# An antibody Fv against a MerR-type helix-turn-helix protein

The starting design was an antibody Fv, a paired heavy and light variable domain, for which the prediction found no settled position on the target. That target was an HTH MerR-type domain-containing protein from Gordonia, possibly just one domain of it. All structures and effects on binding described here were computed, not measured.

Target sequence: MSSVTLPKDRYLLKTAEFAKAIGSSPKTVRNWRLAGLGPRPTRLSASDVRYTPEDIEAWVRAVKKAGSVQAVPFGGAK

Starting design: VH: EVQLQQSGAELVKPGASVKLSCTSSGFDFTADHIQWVKQRPEEGLEWIGRIALFNGNTKYDPKFQGKATITVDTSSNTAYLQLNSLTSEDTALYYCTREPLLPRYPKEYWGQGTLVTVSA VL: DIQMTQSPASLSASVGETVTITCRASGNIDDFLSWFQQKQGKSPQLLVYSASNLADGVPSRFSGSGSGTQYSLKINSLQPEDFGTYYCQHDYWDGGTFGGGTKLEIK

Here is the predicted structure of the unmutated complex.
């Protein structure tokens, strides 16, 4: 397995960190993810899902423009 | 440059309500939190609550449930703190702060504070 | 609800000394911890975010450390402008809480 330099924890947000940032519960974010919604996830392992600031920013802008979470494709465009 | 400008000092009677404002300038993110913080004379900082700009959701410290109401007008980039049923315990300096959405934008921006004085 | 216990409540020190201020959380806060400095008559200013990252413009004599439930702010070689009151704040998913503060005075 090749070595990968991971960003510092402050640059890869856990589900709870992202939920806090947008004023939602972690359960809401997990439900979005199961429904194919929300920012593009970065999967560090089968059980460890993170979000990059870049993917969050792109998604937030897309949601604000579209008017709802449901109107934005999964992961949003880069 | 991002700045938070708070409304001027208030002198109010017990039992009244007051609505404080906090206006953000120079900011291009719509998903930050705006927090309100209380500081009574010679005392520490008390967190009142926050509003998430993304969806308008609020969270309050239990001590301020029913006392404080936080709202936002996104068209004017202005957050408000309404304080109800004022008593002498509400005499304090009230700060707004803007908490960036993402940790790579590490600055928290604090307003200058608004003094509320409750006097009979 | 997470409670923050900050110690000491007050601290006297001389210019050039090294001091350490501690905050303990009642539960794991996953490095969601910031340190602020408040000088008399001024708004608080951010020193450290995410437990260990210096905010822009903060001198390198300040450092934050810790994880889980215990966190520290260290100030090396104190300068006259470092005297004031220091606060920690956590903001985990469901709230925000300040420590009680540490007043740092010149000896």
């Amino acid at each position: 397995m090749s070595s990968v330099t991971l960003p510092k924890d402050r640059y890869l947000l856990k589900t709870a960190e992202f939920a806090k940032a947008i004023g939602s519960s972690p359960k809401t974010v997990r439900n979005w993810r199961l429904a194919g919604l929300g920012p593009r996830p970065t999967r560090l392992s089968a059980s460890d899902v993170r979000y990059t600031p870049e993917d969050i920013e792109a998604w937030v802008r897309a949601v604000k423009k579209a008017g709802s979470v449901q109107a934005v494709p999964f992961g949003g465009a880069k | 440059e991002v700045q938070l400008q708070q409304s001027g000092a208030e002198l109010v009677k017990p039992g009244a309500s007051v609505k404080l404002s906090c206006t953000s300038s120079g900011f291009d993110f719509t998903a930050d939190h705006i927090q309100w913080v209380k500081q009574r004379p010679e005392e520490g900082l008390e967190w009142i609550g926050r509003i998430a700009l993304f969806n308008g959701n609020t969270k309050y410290d239990p001590k301020f449930q029913g006392k404080a109401t936080i709202t936002v007008d996104t068209s004017s980039n202005t957050a408000y703190l309404q304080l109800n049923s004022l008593t002498s315990e509400d005499t304090a300096l009230y700060y707004c702060t803007r908490e960036p959405l993402l940790p790579r934008y590490p600055k928290e921006y604090w307003g200058q504070g608004t003094l509320v004085t409750v006097s009979a | 609800d997470i409670q923050m216990t900050q110690s000491p409540a007050s601290l006297s020190a001389s210019v050039g000394e090294t001091v350490t201020i501690t905050c303990r959380a009642s539960g794991n806060i996953d490095d969601f911890l910031s340190w602020f400095q408040q000088k008399q008559g001024k708004s608080p200013q951010l020193l450290v975010y995410s437990a260990s990252n210096l905010a822009d413009g903060v001198p390198s004599r300040f450092s934050g450390s810790g994880s889980g439930t215990q966190y520290s702010l260290k100030i090396n070689s104190l300068q006259p402008e470092d005297f004031g009151t220091y606060y920690c704040q956590h903001d985990y998913w469901d709230g925000g809480t300040f420590g009680g503060g540490t007043k740092l005075e010149i000896k």

Residues are numbered sequentially along each chain, not by an antibody convention. Each variant was made from, and compared with, the best design up to that point, called the parent.

## CDR-H2 and the base of CDR-H3

The first variant combined heavy Arg50Leu and Ala52Asp in CDR-H2, and it came out behind in the prediction. The pair removed a positive charge and added a negative one. Neither parent nor variant had a dependable placement, so no contacts could explain the difference.

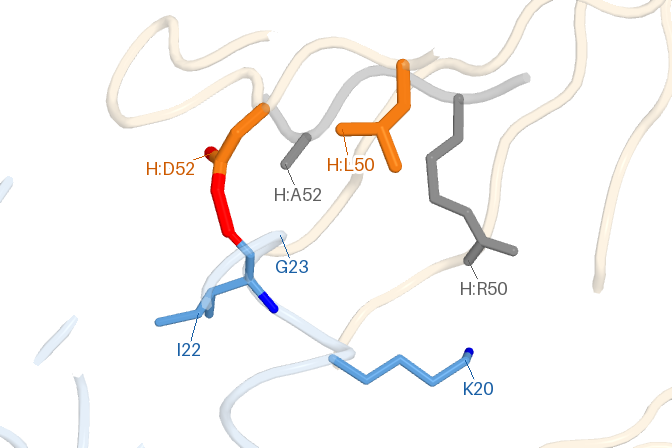
Heavy Arg50Leu and Ala52Asp near target Lys20, Ile22 and Gly23, with old side chains in gray, new ones in orange and target residues in blue. Throughout, dashed lines are the polar contacts of just the one model drawn; the description keeps to bonds found in a majority of the models.

With heavy Glu108Ala, at the base of CDR-H3, computed binding went up. Alanine made no consistent contact with the target, yet the Fv now had a placement that could be interpreted. Any benefit was probably indirect, perhaps through the loop's shape or charge. This variant became the parent.

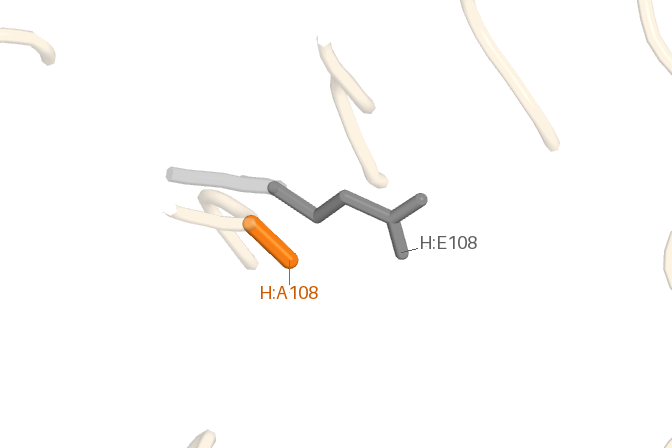
Heavy Glu108Ala, with no target residue close enough to be drawn.

## CDR-H1, CDR-H2 and neighbouring loops

Heavy Phe29Tyr in CDR-H1, heavy Pro106Met in CDR-H3 and light Asp94Glu in CDR-L3 were together inferior by the score. Heavy Phe29 had rested against target Glu57 and Val60, heavy Pro106 had grazed target Val4, and light Asp94 had held no lasting contact. The variant's placement became uncertain. An added hydroxyl near valine or the loss of a rigid proline might have been responsible, but neither was tested alone.

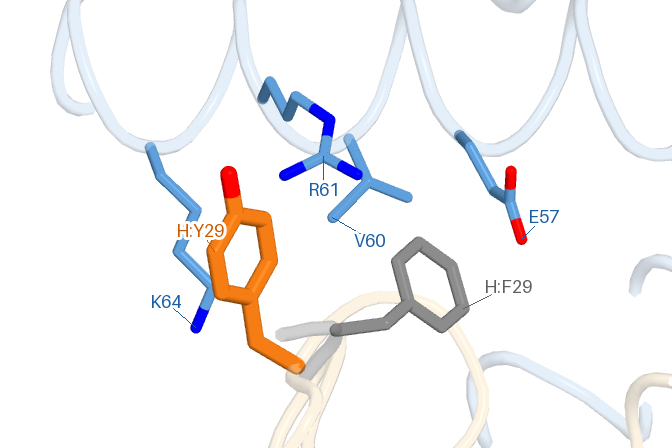
Heavy Phe29Tyr, laid onto the parent's pose, with target Glu57, Val60, Arg61 and Lys64.

Heavy Arg50Glu left computed binding about where it was. Arginine had only brushed target Lys20, whereas glutamate formed a salt bridge with it as the Fv shifted. An exposed ion pair must compete with water, which may be why an attractive new contact brought no net gain. The parent was kept.

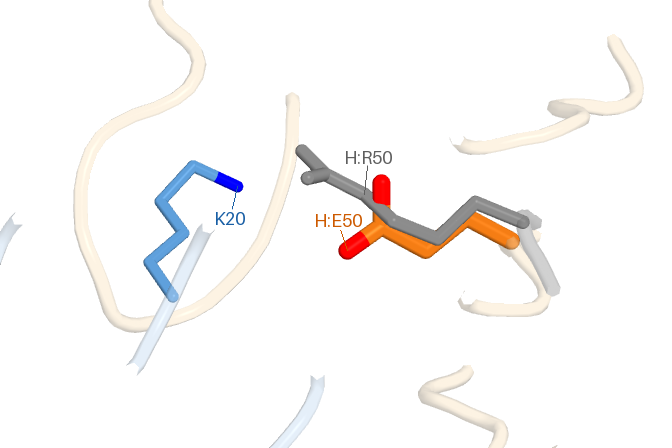
Heavy Arg50Glu beside target Lys20.

The pairing of heavy Thr30Ile in CDR-H1 with light Asp94Met also came out level in the prediction. Threonine had lightly touched target Val60 and Lys64, and in a shifted pose isoleucine settled against Val60. Methionine just reached target Gly23. This extra nonpolar contact apparently added little, and neither substitution was carried forward.

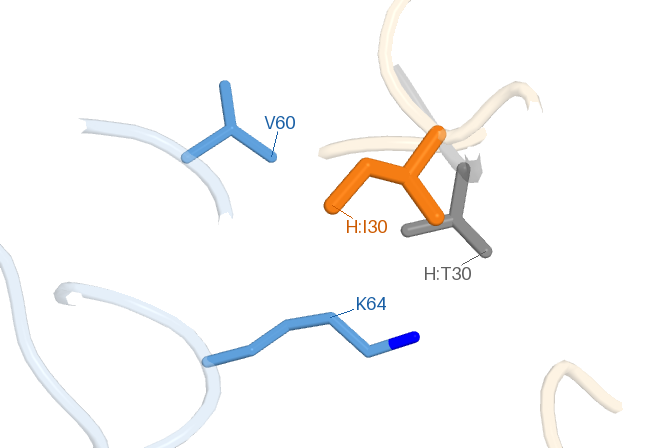
Heavy Thr30Ile with target Val60 and Lys64.

Heavy Phe54His and Asn55Ile in CDR-H2, combined with heavy Leu101Phe in CDR-H3, were expected to hurt. In the parent, heavy Phe54 lay in a hydrophobic patch of target Ile22, Trp59, Val60 and Val63. Heavy Asn55 hydrogen-bonded to the backbone of target Ile22 and Gly23, and heavy Leu101 leaned on target Lys20 and Ala21. The variant could not be placed reliably. Histidine is more polar than phenylalanine, and an isoleucine side chain cannot hydrogen-bond, so both CDR-H2 substitutions were plausible causes.

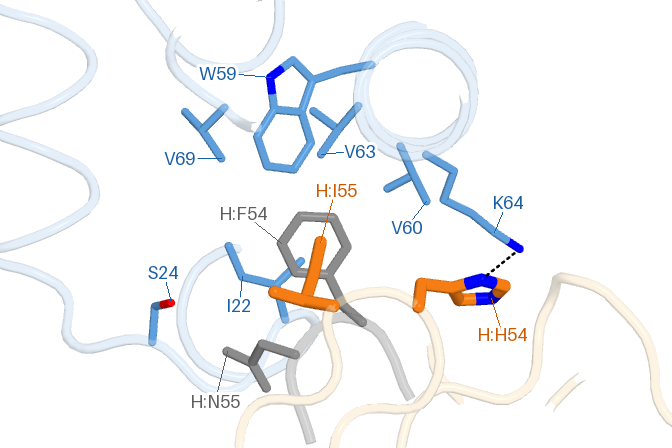
Heavy Phe54His and Asn55Ile among target Ile22, Ser24, Trp59, Val60, Val63 and Lys64.

## The face of the target's helices

When heavy Leu101Phe was paired with light Asp31Trp in CDR-L1, computed binding rose sharply. The Fv repositioned, and the phenylalanine reached target Ala21, Ile22, Ile56 and Val60, a broader nonpolar surface than leucine had covered. Light Trp31 lay against target Lys8, where aspartate had made no stable contact, and light Trp93 came to rest on target Lys20. Aromatic rings suit both hydrophobic patches and the aliphatic stem of lysine, so either substitution could have contributed. Both entered the new parent.

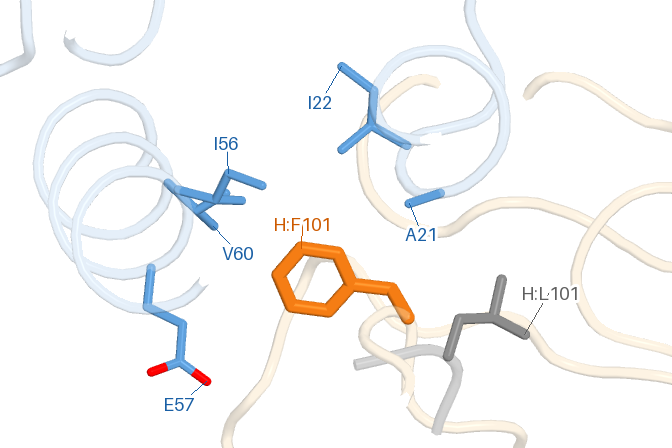
Heavy Leu101Phe, with the old binder laid onto the new pose, beside target Ala21, Ile22, Ile56, Glu57 and Val60.

Heavy Phe54Leu with the reversion heavy Phe101Leu came out far behind in the prediction. Heavy Leu54 kept target Ile22 and Trp59 but lost Val63. Heavy Leu101 kept target Ala21 and Ile22 but lost Ile56 and Val60. Both smaller side chains covered less of the helical face, though this variant could not show which loss mattered.

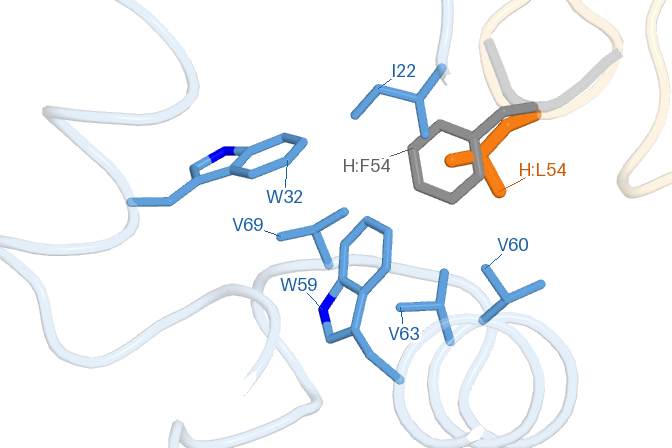
Heavy Phe54Leu with target Ile22, Trp32, Trp59, Val60, Val63 and Val69.

Heavy Phe54Leu on its own was also far inferior by the score. Again leucine touched target Ile22 and Trp59 without reaching Val63. This substitution was thus enough for a large predicted loss, suggesting that the patch needed the size and flat shape of the ring as well as hydrophobicity. Phenylalanine stayed.

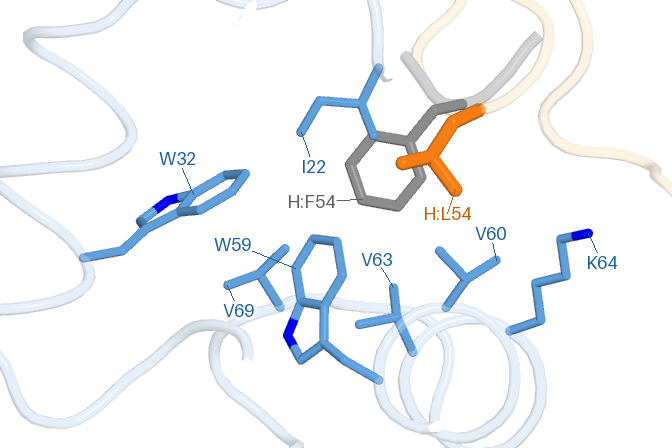
Heavy Phe54Leu alone, surrounded by target Ile22, Trp59, Val60, Val63 and Lys64.

## CDR-H3 and the loops that flank it

Heavy Arg104Pro in CDR-H3, together with the reversions heavy Ala108Glu and light Trp31Asp, sent computed binding steeply down. Heavy Arg104 had lain along target Asp9 and Pro53 and formed salt bridges with target Glu54 and Glu57. Proline could not supply that charge and would constrain the backbone. The variant also gave up the tryptophan that had met target Lys8 and undid the earlier gain at heavy position 108. It had no reliable placement, and the blame could not be divided.

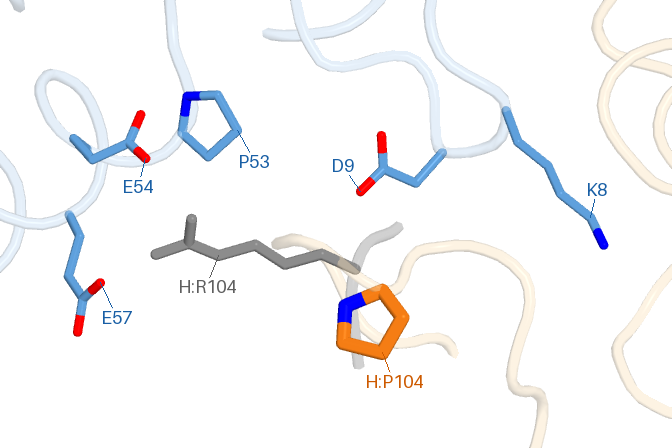
Heavy Arg104Pro near target Lys8, Asp9, Pro53, Glu54 and Glu57.

The combination of heavy His33Asn in CDR-H1, heavy Phe101Leu and light Tyr92Gly in CDR-L3 was superior by the score. The Fv shifted, and heavy Asn33 hydrogen-bonded to the backbone of target Lys20, where histidine had bonded to that of Ala21. Heavy Leu101 now fitted against target Leu13, Ala21 and Ile56. Light Gly92 skimmed target Lys20, whereas tyrosine had skimmed Leu13.

Elsewhere, heavy Glu99 gained a salt bridge with target Lys20, and heavy Phe29 returned to target Glu57 and Val60. Heavy Leu102 left target Ile56, and heavy Arg104 left Pro53 and Glu54. The smaller side chains may have let the Fv reseat, though none could be credited individually. All three were carried forward, so a ring at heavy position 101 was evidently dispensable in this setting.

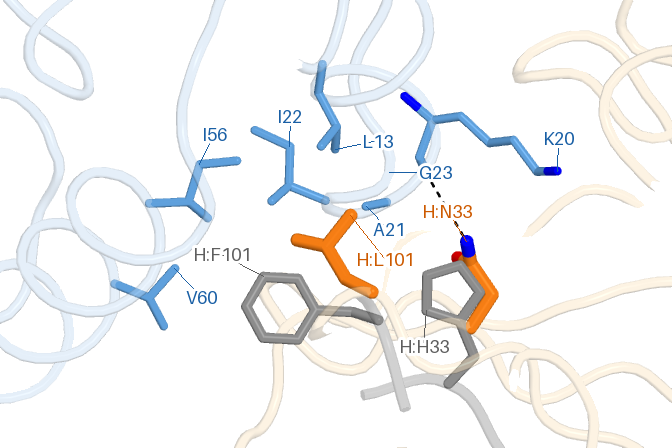
Heavy Phe101Leu and His33Asn with target Leu13, Lys20, Ala21, Ile22, Ile56 and Val60.

## The tip of CDR-H3 and the light-chain loops

Heavy Pro103Ser in CDR-H3 with light Asp91Arg in CDR-L3 came out behind the new parent in the prediction. Proline had nestled against target Arg10, Tyr11 and Pro53, while serine held no consistent contact. Backbone hydrogen bonds from heavy Pro100 and Tyr105 to target Arg10 also disappeared. Light Arg91 still lay against target Lys20 and kept the backbone hydrogen bond, but it replaced aspartate's salt bridge with a like charge. Either change could have been costly.

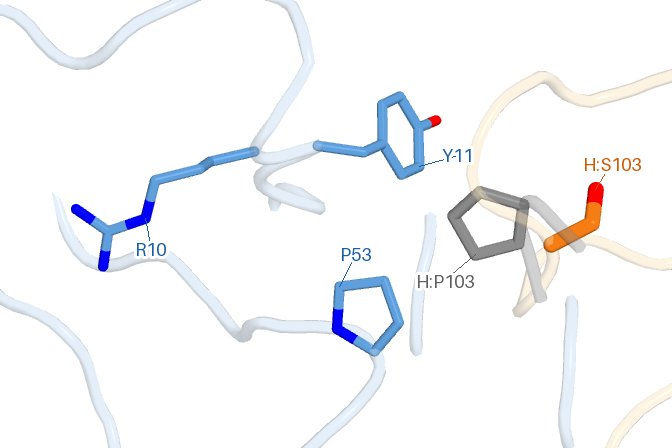
Heavy Pro103Ser beside target Arg10, Tyr11 and Pro53.

Computed binding likewise went down when heavy Pro103Ser was joined by light Phe32Leu in CDR-L1. Serine again lost proline's contacts. Light Phe32 had covered target Ala16 and Glu17, but leucine reached only Glu17. Light Ser50 gained a hydrogen bond to target Glu17, which apparently did not compensate. Heavy Phe29 also left target Glu57 and Val60, and heavy Pro100 lost its bond to target Arg10.

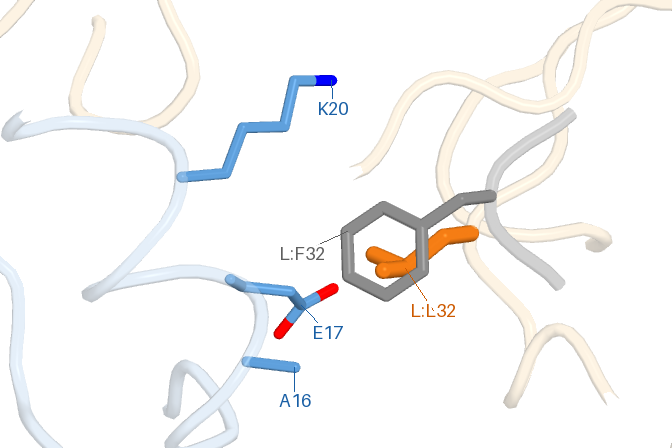
Light Phe32Leu with target Ala16, Glu17 and Lys20.

Heavy Leu102Gly in CDR-H3 plus light Asp91Arg was inferior by the score. Leucine had rested on target Pro53 and Glu57 while its backbone bonded to target Arg10. Glycine kept none of this, possibly because it loosened the loop, and light Arg91 again put a positive charge beside target Lys20. Heavy Asn33 gained a bond to the backbone of target Ala21, but heavy Asn57, Pro100 and Pro103 lost their holds on target Gly23, Arg10 and Pro53, respectively.

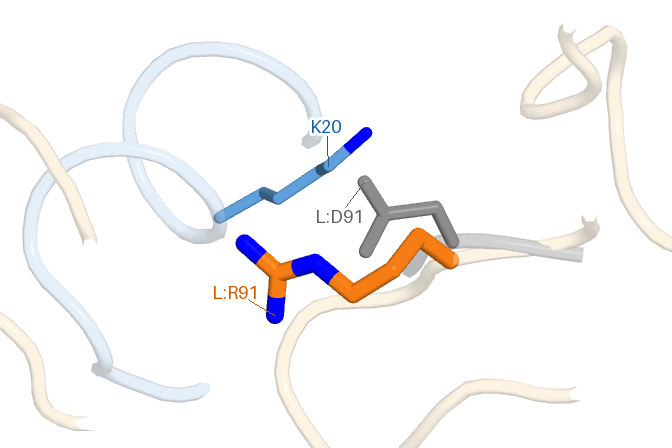
Light Asp91Arg next to target Lys20.

Light Phe32Leu and Asp91Arg, with the heavy chain unchanged, were expected to hurt. The Fv moved, carrying light Leu32 to target Tyr11 and leaving light Arg91 without a lasting partner. Heavy Arg50, Asn57 and Leu101 found new contacts around target Lys20 to Gly23, while heavy Phe29 and Asn33 lost theirs. Every variant with light Arg91 had lost aspartate's salt bridge and scored lower, which suggested that the acid mattered, although it was never changed alone.

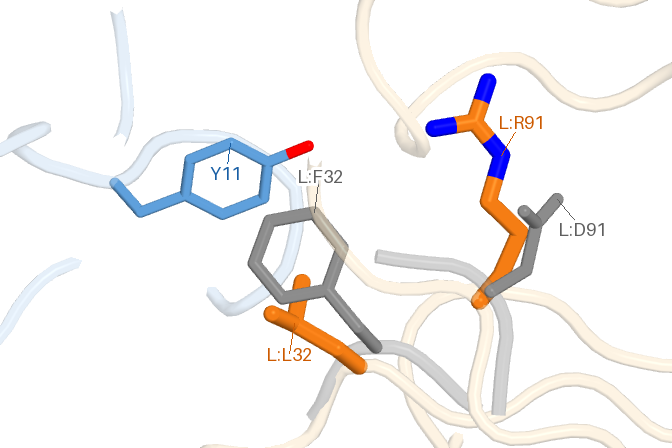
Light Phe32Leu and Asp91Arg, with the old binder laid onto the new pose, near target Tyr11.

Heavy Pro103Ser by itself came out far behind in the prediction. Serine only grazed target Tyr11. Heavy Pro100 and Leu102 lost their backbone bonds to target Arg10, and heavy Leu101 left target Ile56. Proline therefore seemed both to fill a niche and to hold the loop in shape for its neighbours. The contacts did not explain why the drop was larger here than in the paired variants.

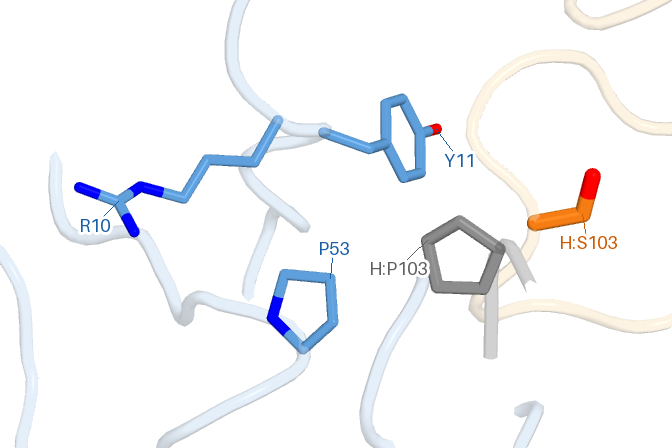
Heavy Pro103Ser alone, with target Arg10, Tyr11 and Pro53.

## The whole interface

The best design overall carried heavy His33Asn and Glu108Ala with light Asp31Trp and Tyr92Gly, and heavy position 101 was back to leucine. It was far superior to the start by the score, although its predicted interface was only moderately confident.

Final design: VH: EVQLQQSGAELVKPGASVKLSCTSSGFDFTADNIQWVKQRPEEGLEWIGRIALFNGNTKYDPKFQGKATITVDTSSNTAYLQLNSLTSEDTALYYCTREPLLPRYPKAYWGQGTLVTVSA VL: DIQMTQSPASLSASVGETVTITCRASGNIDWFLSWFQQKQGKSPQLLVYSASNLADGVPSRFSGSGSGTQYSLKINSLQPEDFGTYYCQHDGWDGGTFGGGTKLEIK

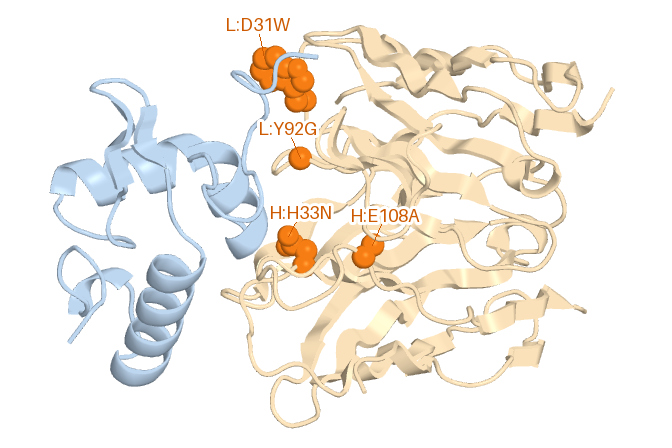
The final complex, with the target in pale blue, the binder in pale orange and side chains that differ from the start as orange spheres.

The predictions favored two nonpolar anchors, each supported by a single substitution. One was phenylalanine at heavy 54, filling the patch of target Ile22, Trp59, Val60 and Val63. The other was proline at heavy 103, against target Arg10, Tyr11 and Pro53, in a loop whose backbone bonded to Arg10. Alanine was also preferred to glutamate at heavy 108, despite making no steady contact.

Support for the other positions came from combined substitutions and modelled contacts. Heavy 101 and 102 suited hydrophobic side chains, and heavy 29 and light 32 suited phenylalanine. Asparagines at heavy 33, 55 and 57 bonded to the target backbone between Lys20 and Gly23. Acids at light 91 and heavy 99 paired with target Lys20, and arginine at heavy 104 paired with target Glu57.

The predictions argued against a smaller or more polar side chain at heavy 54, a more flexible CDR-H3 tip and, less certainly, a positive charge at light 91. They favored a close fit to the target's helical face, with hydrogen bonds to the adjoining loops and negative charge beside target Lys20.